User: An aspartate sits beside two phenylalanines on a helical stretch of my target, the toluene tolerance protein from Pseudomonadota. How does my nanobody meet this site?

The target sequence: MALPLGAAAQQASGTVPGPAPQELIEESAQAMLEALDADREAYQKDAAKVRALVDRVLLPHFDTDYSAMLVLGKHWRTASPEQRKRFVEAFYQSLLSKYGAALASFTGENLTMLPFRGDLASGRATVRTEVTTSDGTRVPVNYSMRATQDGWKAWDVTIEGISYVKNFRTDFGAEIDQRGLDAVIERLESESGAAGEAGDAAAG

The starting nanobody: QLQLVESGGGLVQAGGSMRLSCAASRNILFFAVGWHRQAPGKQRELVAKIELLLNTYADSVKGRFTISRDNTKNTVYLQMNSLKVEDTAVYYCAAIDMVTGAEYWGQGTQVTVSS

Computed backbone of the complex, before any changes:
């Protein structure tokens, strides 16, 4: 009776499993750094390897369904369940293919955790960090977090005050209005496949 | 939908410094933004690129050039130090929308390094 399924569900509803938001971001960054440092040149040459690392280390802590729903905005409500599933998968794989080099260049020395502000009881939190670029510029990077049954998860990143959810919603919204959702999904799926093939097929 | 305007080029003596600016008509944080250059009779080459927080440089300019961004002004800069005659070229600002893949190019600005 000490660990029945119902009691675990009640604890998950009132007590979020796993690390608090600030600890989660810091631990995830450390896990990324440890993996990257073990074979940095290989990650920098192989987008599929970076994708696999991100899938293992970062994506479990990112609420991809929730974030993609916000990115699609009004188009989410009219999308079929199959379109939603395809978009979520293709969108995040496309982002990984486009930003993999930046992720592979990550060093923990560039990241500073700022003091936490807010109230975790609300089920929402903002984790504040700063990233120092190679030229010494300090760039604020904030993570929007929400409590879920599986723990705290990030659903948005704001860099220098600019939300990726809002920015992508604007650009995808315009593209969907022009071309339709299926065409956008097919483009994203094509980019994920092509980028993966290019990363695996080292010429010569 | 995105306009890029370069400025800051001109004539400079070898060993000198110059800063190029690329003003964008809207927010470019989620664009891959970079500087390319084309010397007479040569192919256009990437000089420096900024993708979110990652800065990338051609080997020929590492340690001498710095790319930076000011998102409050929608502007990307290229600070060029220790200039060499070989740096003489037309410098182009380019941006690629990471969501749609669309490419945008500025008109170019001439940089001439005299010995």
């Amino acid at each position: 009776m000490a660990l029945p399924l119902g009691a675990a569900a009640q604890q998950a509803s009132g007590t979020v499993p796993g690390p608090a938001p600030q600890e989660l971001i810091e631990e995830s960054a450390q896990a990324m750094l440890e993996a990257l440092d073990a074979d940095r040149e290989a990650y920098q040459k192989d987008a599929a390897k970076v994708r696999a690392l991100v899938d293992r280390v970062l994506l479990p802590h990112f609420d991809t369904d929730y974030s993609a729903m916000l990115v699609l905005g009004k188009h989410w409500r009219t999308a079929s369940p199959e379109q939603r599933k395809r978009f979520v998968e293709a969108f995040y794989q496309s982002l990984l293919s486009k930003y993999g080099a930046a992720l592979a260049s990550f060093t923990g020395e560039n990241l500073t955790m700022l003091p936490f502000r807010g109230d975790l009881a609300s089920g929402r939190a903002t984790v504040r960090t700063e990233v120092t670029t190679s030229d010494g510029t300090r760039v604020p990077v904030n993570y929007s977090m929400r409590a879920t049954q599986d723990g705290w998860k990030a659903w948005d990143v704001t860099i220098e005050g600019i939300s990726y959810v809002k920015n992508f919603r604007t650009d995808f919204g315009a593209e969907i209005d022009q071309r339709g959702l299926d065409a956008v999904i097919e483009r994203l799926e094509s980019e994920s496949g092509a980028a993966g093939e290019a990363g695996d097929a080292a010429a010569g | 939908q995105l306009q890029l305007v370069e400025s800051g080029g001109g004539l400079v003596q070898a060993g000198g410094s110059m800063r190029l600016s690329c003003a964008a008509s809207r927010n470019i944080l989620f664009f891959a933004v970079g500087w390319h250059r084309q010397a007479p009779g040569k192919q256009r080459e990437l000089v420096a690129k900024i993708e979110l927080l990652l800065n990338t440089y051609a080997d020929s300019v590492k340690g001498r050039f710095t790319i930076s961004r000011d998102n409050t002004k929608n502007t990307v800069y290229l600070q060029m130090n220790s200039l060499k005659v070989e740096d003489t070229a037309v410098y182009y600002c380019a941006a690629i929308d990471m969501v749609t893949g669309a490419e945008y190019w500025g008109q170019g600005t001439q940089v001439t390094v005299s010995s």

Reply: All structures and outcomes here are model predictions, so experiments could show something different. Numbering runs sequentially along each chain, without an antibody scheme.

That aspartate is the target's Asp171, and it forms a salt bridge with Arg26 in the binder's CDR1. Also in CDR1, Asn27, Leu29 and Phe30 gather around target Ile162. The CDR2 leucines meet target Tyr99, Ala102, Val131 and Val139, while CDR3 reaches target Lys98, Phe168, Phe172 and Arg187. This design is the current lead until a mutant beats it.

User: Would F30R be a step backward for this binder?

Reply: Yes, predicted binding worsens sharply. The binder's Phe30 rests against target Ile162, Ser163, Tyr164, Asn167 and Phe168, whereas the arginine mutant cannot be placed reliably. A flexible, charged side chain is probably a poor substitute for a ring in this partly aromatic patch.

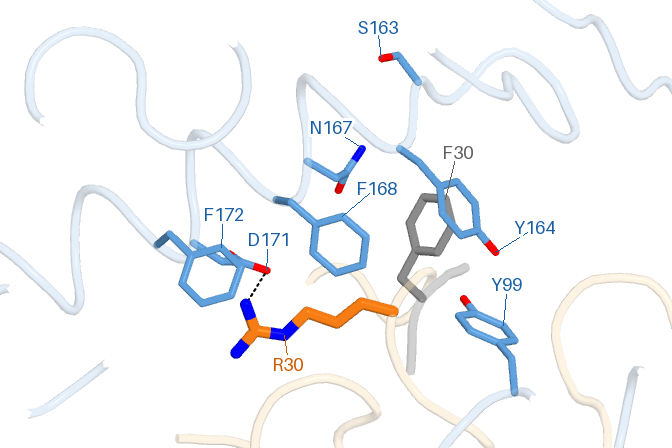
F30R is shown near target Tyr164, Asn167 and Phe168, with the old side chain gray, the new one orange and target residues blue. Only one of the repeated predictions is pictured each time, with dashes for its possible hydrogen bonds; the text counts only contacts that most of the models share.

User: Does the V99S mutant still hold onto the target as well as before?

Reply: Yes, about as well in the predictions. In CDR3, Val99 touches target Phe168, Asp171 and Phe172, and its backbone hydrogen-bonds to target Lys98 and Arg187. Serine keeps both phenylalanine contacts and trades those backbone bonds for a hydrogen bond to Asp171, so gains and losses may cancel.

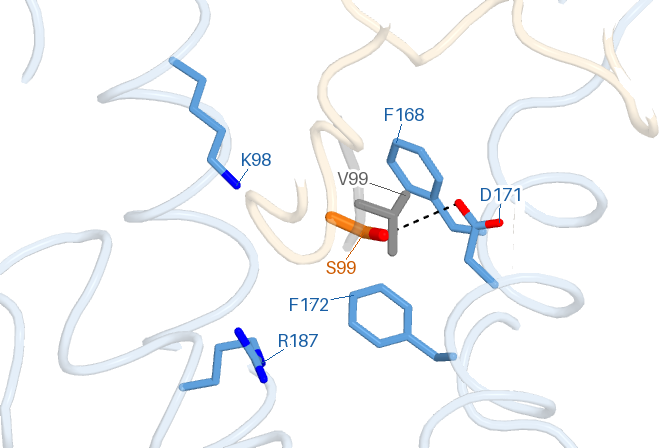
V99S is shown with target Lys98, Phe168, Asp171, Phe172 and Arg187.

User: Would R26M make the binder better?

Reply: Probably not; it is predicted to be worse. Methionine is long but uncharged, so it cannot replace the salt bridge to target Asp171. That loss is a likely cause, though the mutant has no dependable structure to inspect.

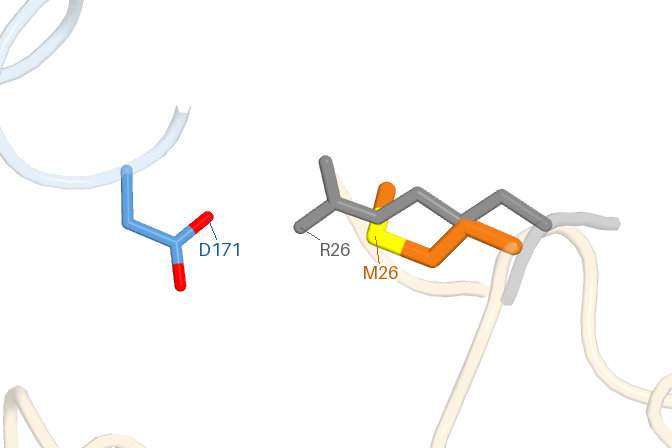
R26M is shown beside target Asp171.

User: Does L53Y lose or gain affinity relative to the current lead?

Reply: Neither gain nor loss is predicted. Leu53 in CDR2 lies on the target's strand residues Val131 and Val139. Tyrosine leaves Val131, keeps Val139, reaches target Thr133 and Ile159, and hydrogen-bonds to target Glu160. Binder Thr100 also meets target Asp171, yet these additions bring no clear benefit.

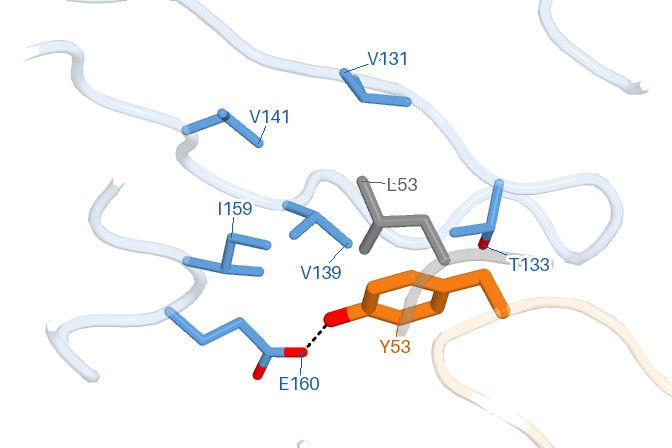
L53Y is shown with target Val131, Thr133, Val139, Ile159 and Glu160.

User: Does V99D do anything to binding at all?

Reply: Yes, it greatly weakens predicted binding, and no convincing complex emerges. Aspartate would put a negative charge where valine meets target Phe168, Phe172 and Asp171. Burying that charge next to another acid is probably costly.

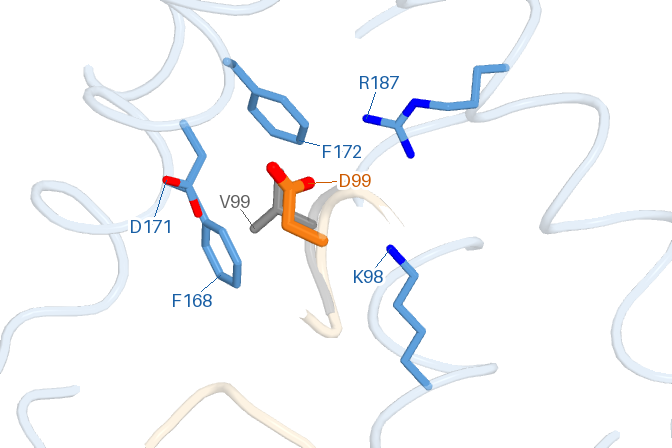
V99D is shown with target Phe168, Asp171 and Phe172.

User: Would L52V be a step backward?

Reply: No, the prediction is more like standing still. Leu52 in CDR2 leans on target Tyr99, while the shorter valine only grazes target Ile159. This suggests that the leucine's contact with the tyrosine contributes little.

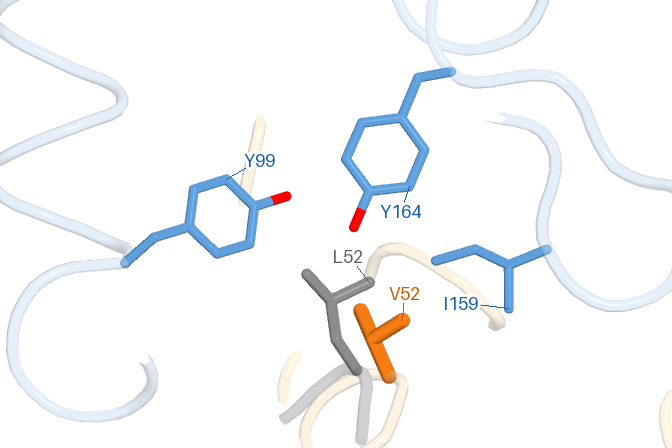
L52V is shown with target Tyr99, Ile159 and Tyr164.

User: Does the L53E mutant hold on as well as the current lead?

Reply: No, it is expected to hold on far less well, and its position on the target is uncertain. Glutamate would bring a charge onto target Val131 and Val139, which suit leucine but offer nothing to replace the water around a carboxylate.

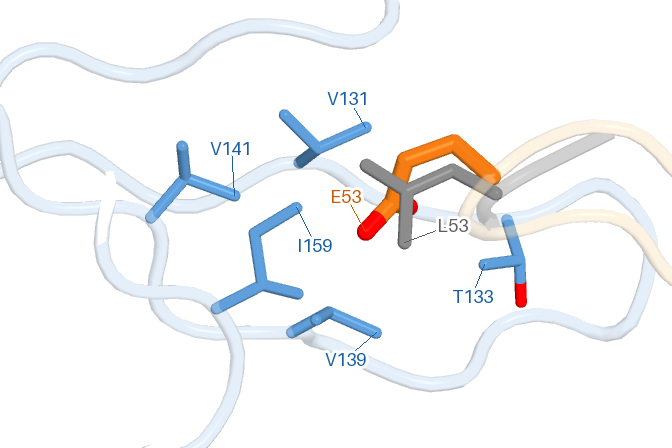
L53E, laid onto the earlier design's pose, is shown with target Val131, Val139 and Val141.

User: Would L53T improve the binder?

Reply: Probably not; computed binding looks worse. There is no trustworthy arrangement to examine, but threonine is shorter and more polar than leucine and may cover the target's valines poorly.

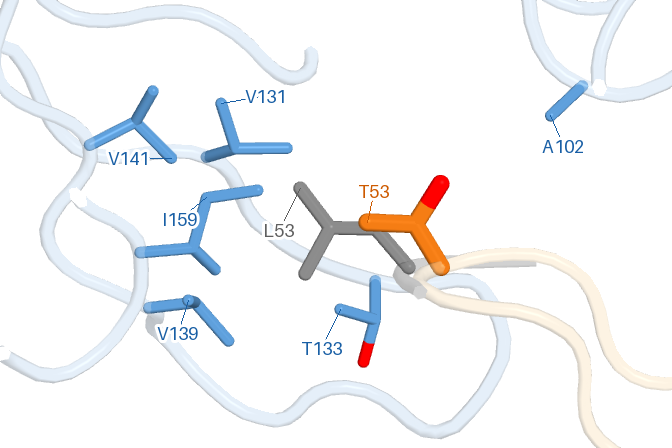
L53T is shown with target Ala102, Val131, Val139 and Val141.

User: Does L53F gain affinity or lose it?

Reply: Neither, as modelled. Phenylalanine keeps leucine's contacts with target Val131 and Val139 and adds target Val141 and Ile159, while binder Leu54 picks up target Ser105. This surface seems to accept various large, mostly nonpolar side chains without rewarding bulk beyond leucine, which stays.

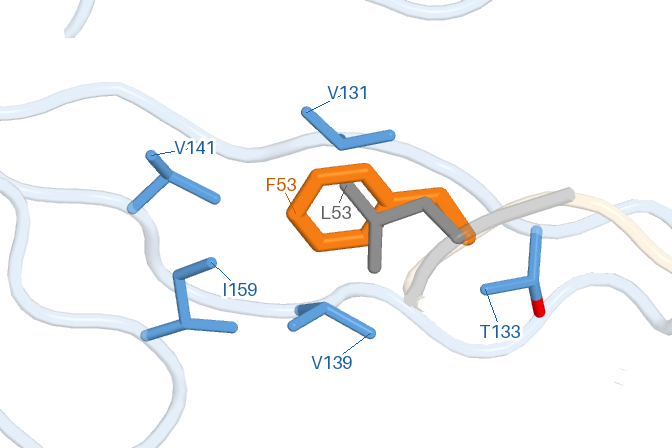
L53F is shown with target Val131, Val139, Val141 and Ile159.

User: Does R26L affect binding at all?

Reply: Yes, it weakens binding in the predictions and leaves the complex poorly defined. Leucine offers target Asp171 neither a positive charge nor a side-chain hydrogen bond, so it probably shares methionine's problem.

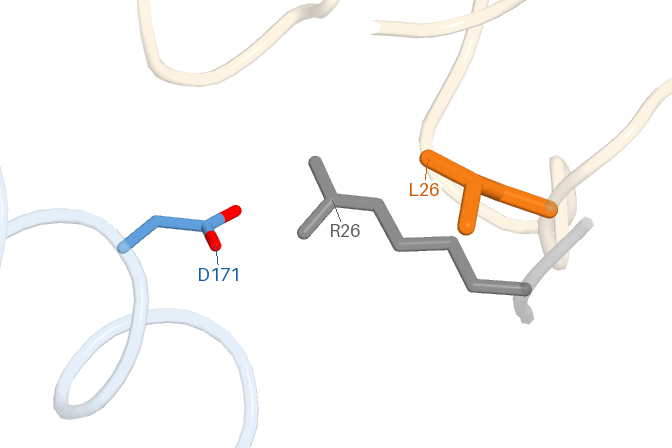
R26L is shown beside target Asp171.

User: Would R26N set the binder back?

Reply: Yes, predicted binding worsens, again without a reliable placement. Asparagine can form hydrogen bonds, but it is short and neutral. Polarity alone apparently cannot replace arginine's pairing with target Asp171.

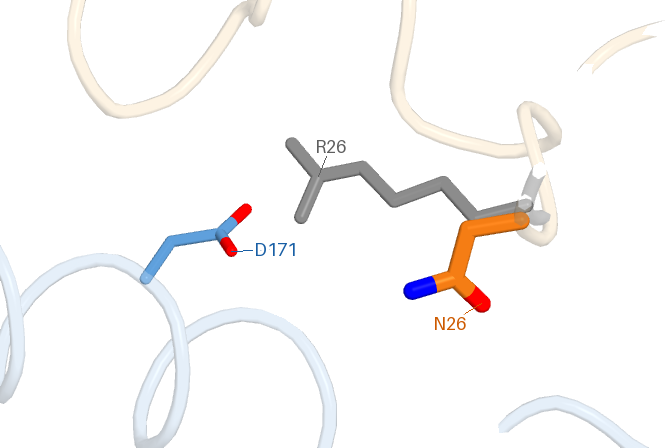
R26N is shown beside target Asp171.

User: Does the V99A mutant still hold onto the target as well as before?

Reply: Yes, and it is predicted to hold on far better, so V99A enters the current lead. Alanine keeps the contacts with target Phe168 and Phe172 and the backbone hydrogen bond to target Arg187. It gives up valine's backbone bond to target Lys98 and its contact with target Asp171, which binder Thr100 now touches. A small nonpolar side chain may let CDR3 settle more comfortably, though the contacts alone do not explain so large a gain.

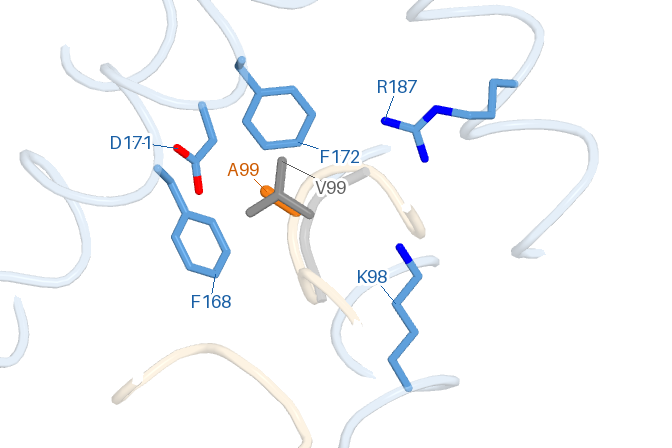
V99A is shown with target Lys98, Phe168, Asp171, Phe172 and Arg187.

User: Would L29I make the binder better?

Reply: Probably not; predicted binding looks unchanged. At this CDR1 position, both isomers lie against target Ile159 and Ile162. The patch appears indifferent to where the side chain branches, and leucine stays.

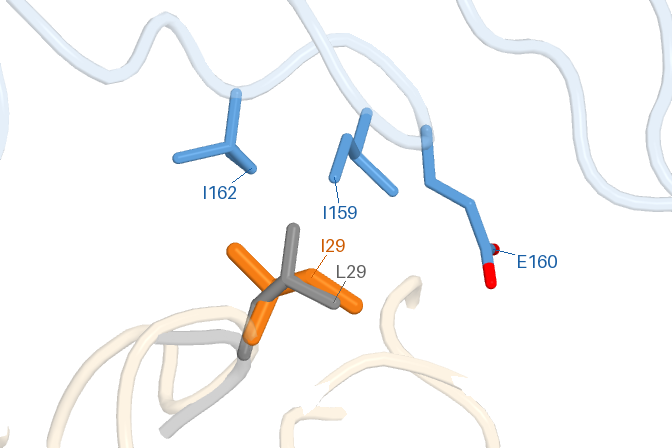
L29I is shown with target Ile159, Glu160 and Ile162.

User: Does G101L lose or gain affinity relative to the current lead?

Reply: It loses predicted affinity. Gly101 in CDR3 only brushes target Lys98 and Arg187. Leucine presses against target Lys98 and Glu191, and binder Thr100 loses its backbone hydrogen bond to Arg187. A bulky hydrocarbon probably suits these charged neighbours poorly and may displace the loop.

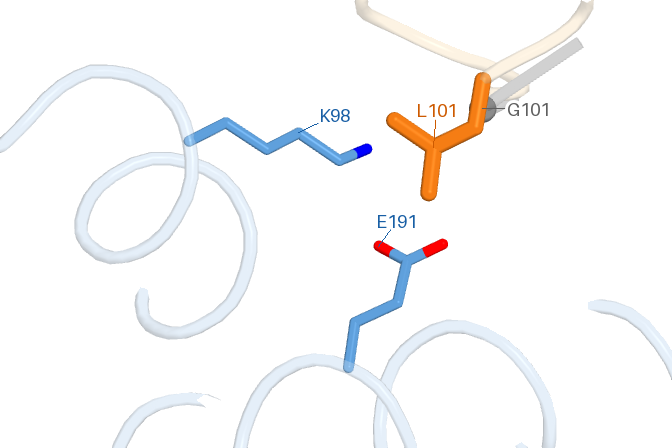
G101L is shown with target Lys98 and Glu191.

User: Does G101S do anything to binding?

Reply: Yes, it strengthens modelled binding, and G101S joins V99A in the current lead. Where glycine makes little contact, serine hydrogen-bonds to target Lys98 and Glu191. Leucine reaches the same residues, so the benefit likely comes from meeting them with a small polar group.

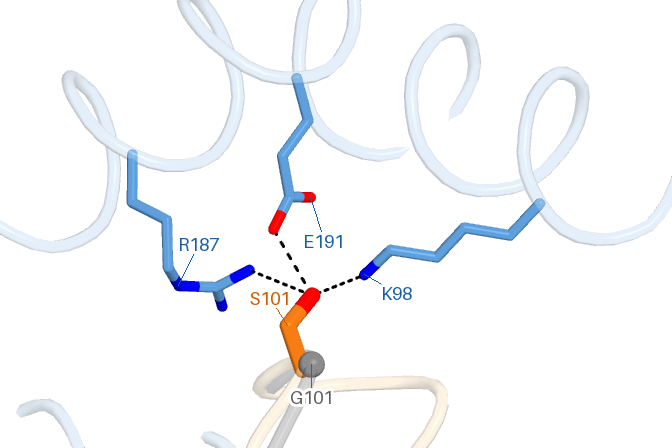
G101S is shown with target Lys98, Arg187 and Glu191.

User: Would A99S be a step backward?

Reply: Yes, a large one in the predictions, so alanine stays. Serine keeps target Phe168 and the backbone bond to target Arg187, and it hydrogen-bonds to target Asp171, but it loses target Phe172. Although binder Glu51 gains a contact with target Ala102, binder Arg26 loses a hydrogen bond to target Asn167, and binder Phe30 parts from target Ile159 and Phe168. The hydroxyl may shift how the whole nanobody sits. This agrees with V99S: serine is roughly level with valine, and both fall well short of alanine.

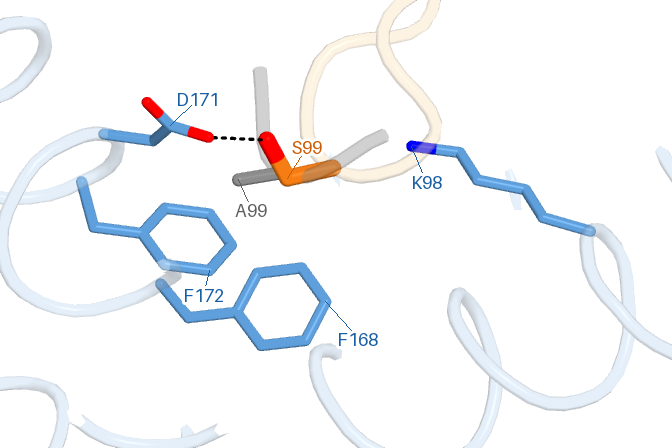
A99S is shown with target Lys98, Phe168, Asp171 and Phe172.

User: Does the D97N mutant hold on as well as the current lead?

Reply: Yes, and even better as computed, so D97N is carried forward. Asp97 in CDR3 sits close to the like charge of target Asp171, whereas neutral asparagine hydrogen-bonds to it. Relief of that repulsion is the likely reason, though other contacts move too. Binder Leu52 shifts from target Tyr99 to Ala102, binder Leu53 gains target Phe106, and binder Met98 loses its packing and backbone bond with target Lys98.

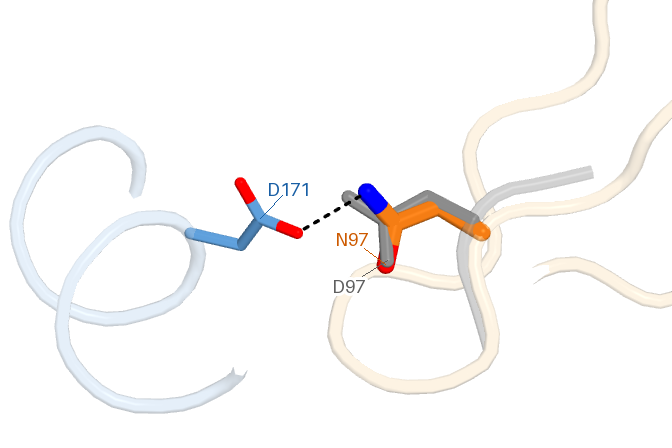
D97N is shown beside target Asp171.

User: Would R26K make the binder better?

Reply: Probably not; the prediction is worse, and arginine stays. Lysine preserves the salt bridge to target Asp171, so that contact does not explain the drop. Arginine's broader, flat charged group may offer better hydrogen-bond geometry.

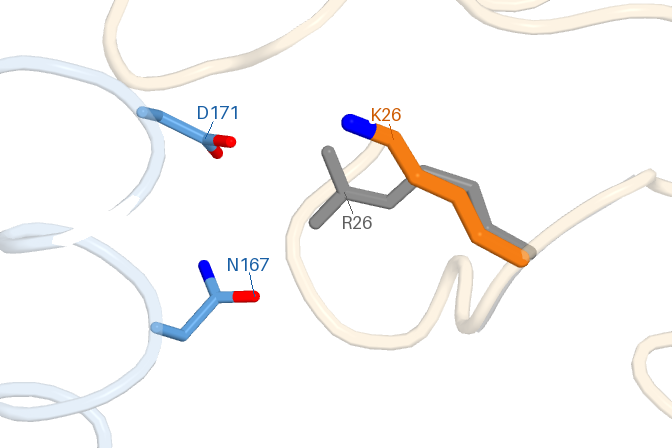
R26K is shown with target Asn167 and Asp171.

User: Which design comes out best overall?

Reply: The nanobody carrying D97N+V99A+G101S, all in CDR3. It is predicted to bind far better than the start, and its interface is modelled with confidence.

Its sequence: QLQLVESGGGLVQAGGSMRLSCAASRNILFFAVGWHRQAPGKQRELVAKIELLLNTYADSVKGRFTISRDNTKNTVYLQMNSLKVEDTAVYYCAAINMATSAEYWGQGTQVTVSS

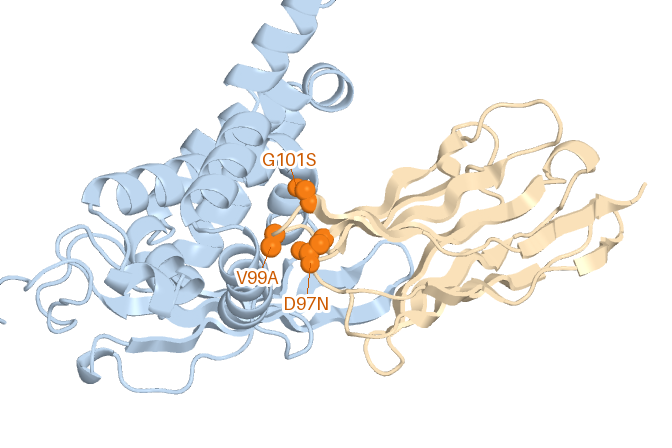
The whole complex is shown with the target pale blue, the binder pale orange and the side chains of D97N+V99A+G101S as orange spheres.

User: What does this target want from a binder?

Reply: The predictions favor hydrophobic cover combined with well-matched polar partners. In CDR1, that means Phe30 against the target patch around Tyr164 and Phe168, and Arg26 paired with target Asp171. In CDR2, position 53 needs a large, mostly nonpolar side chain over the target's strands, with leucine, phenylalanine and tyrosine about equal. Binder positions 29 and 52 tolerate the conservative swaps tried.

In CDR3, the predictions favor neutral Asn97 beside target Asp171, compact Ala99 against target Phe168 and Phe172, and small, polar Ser101 among target Lys98, Arg187 and Glu191.

They argue against putting charge on the hydrophobic patches, acids near target Asp171, or a bulky hydrocarbon at binder position 101, and against replacing binder Arg26, even with lysine. Extra contacts alone do not earn better predicted binding here: each side chain's size and chemistry have to suit its neighbours.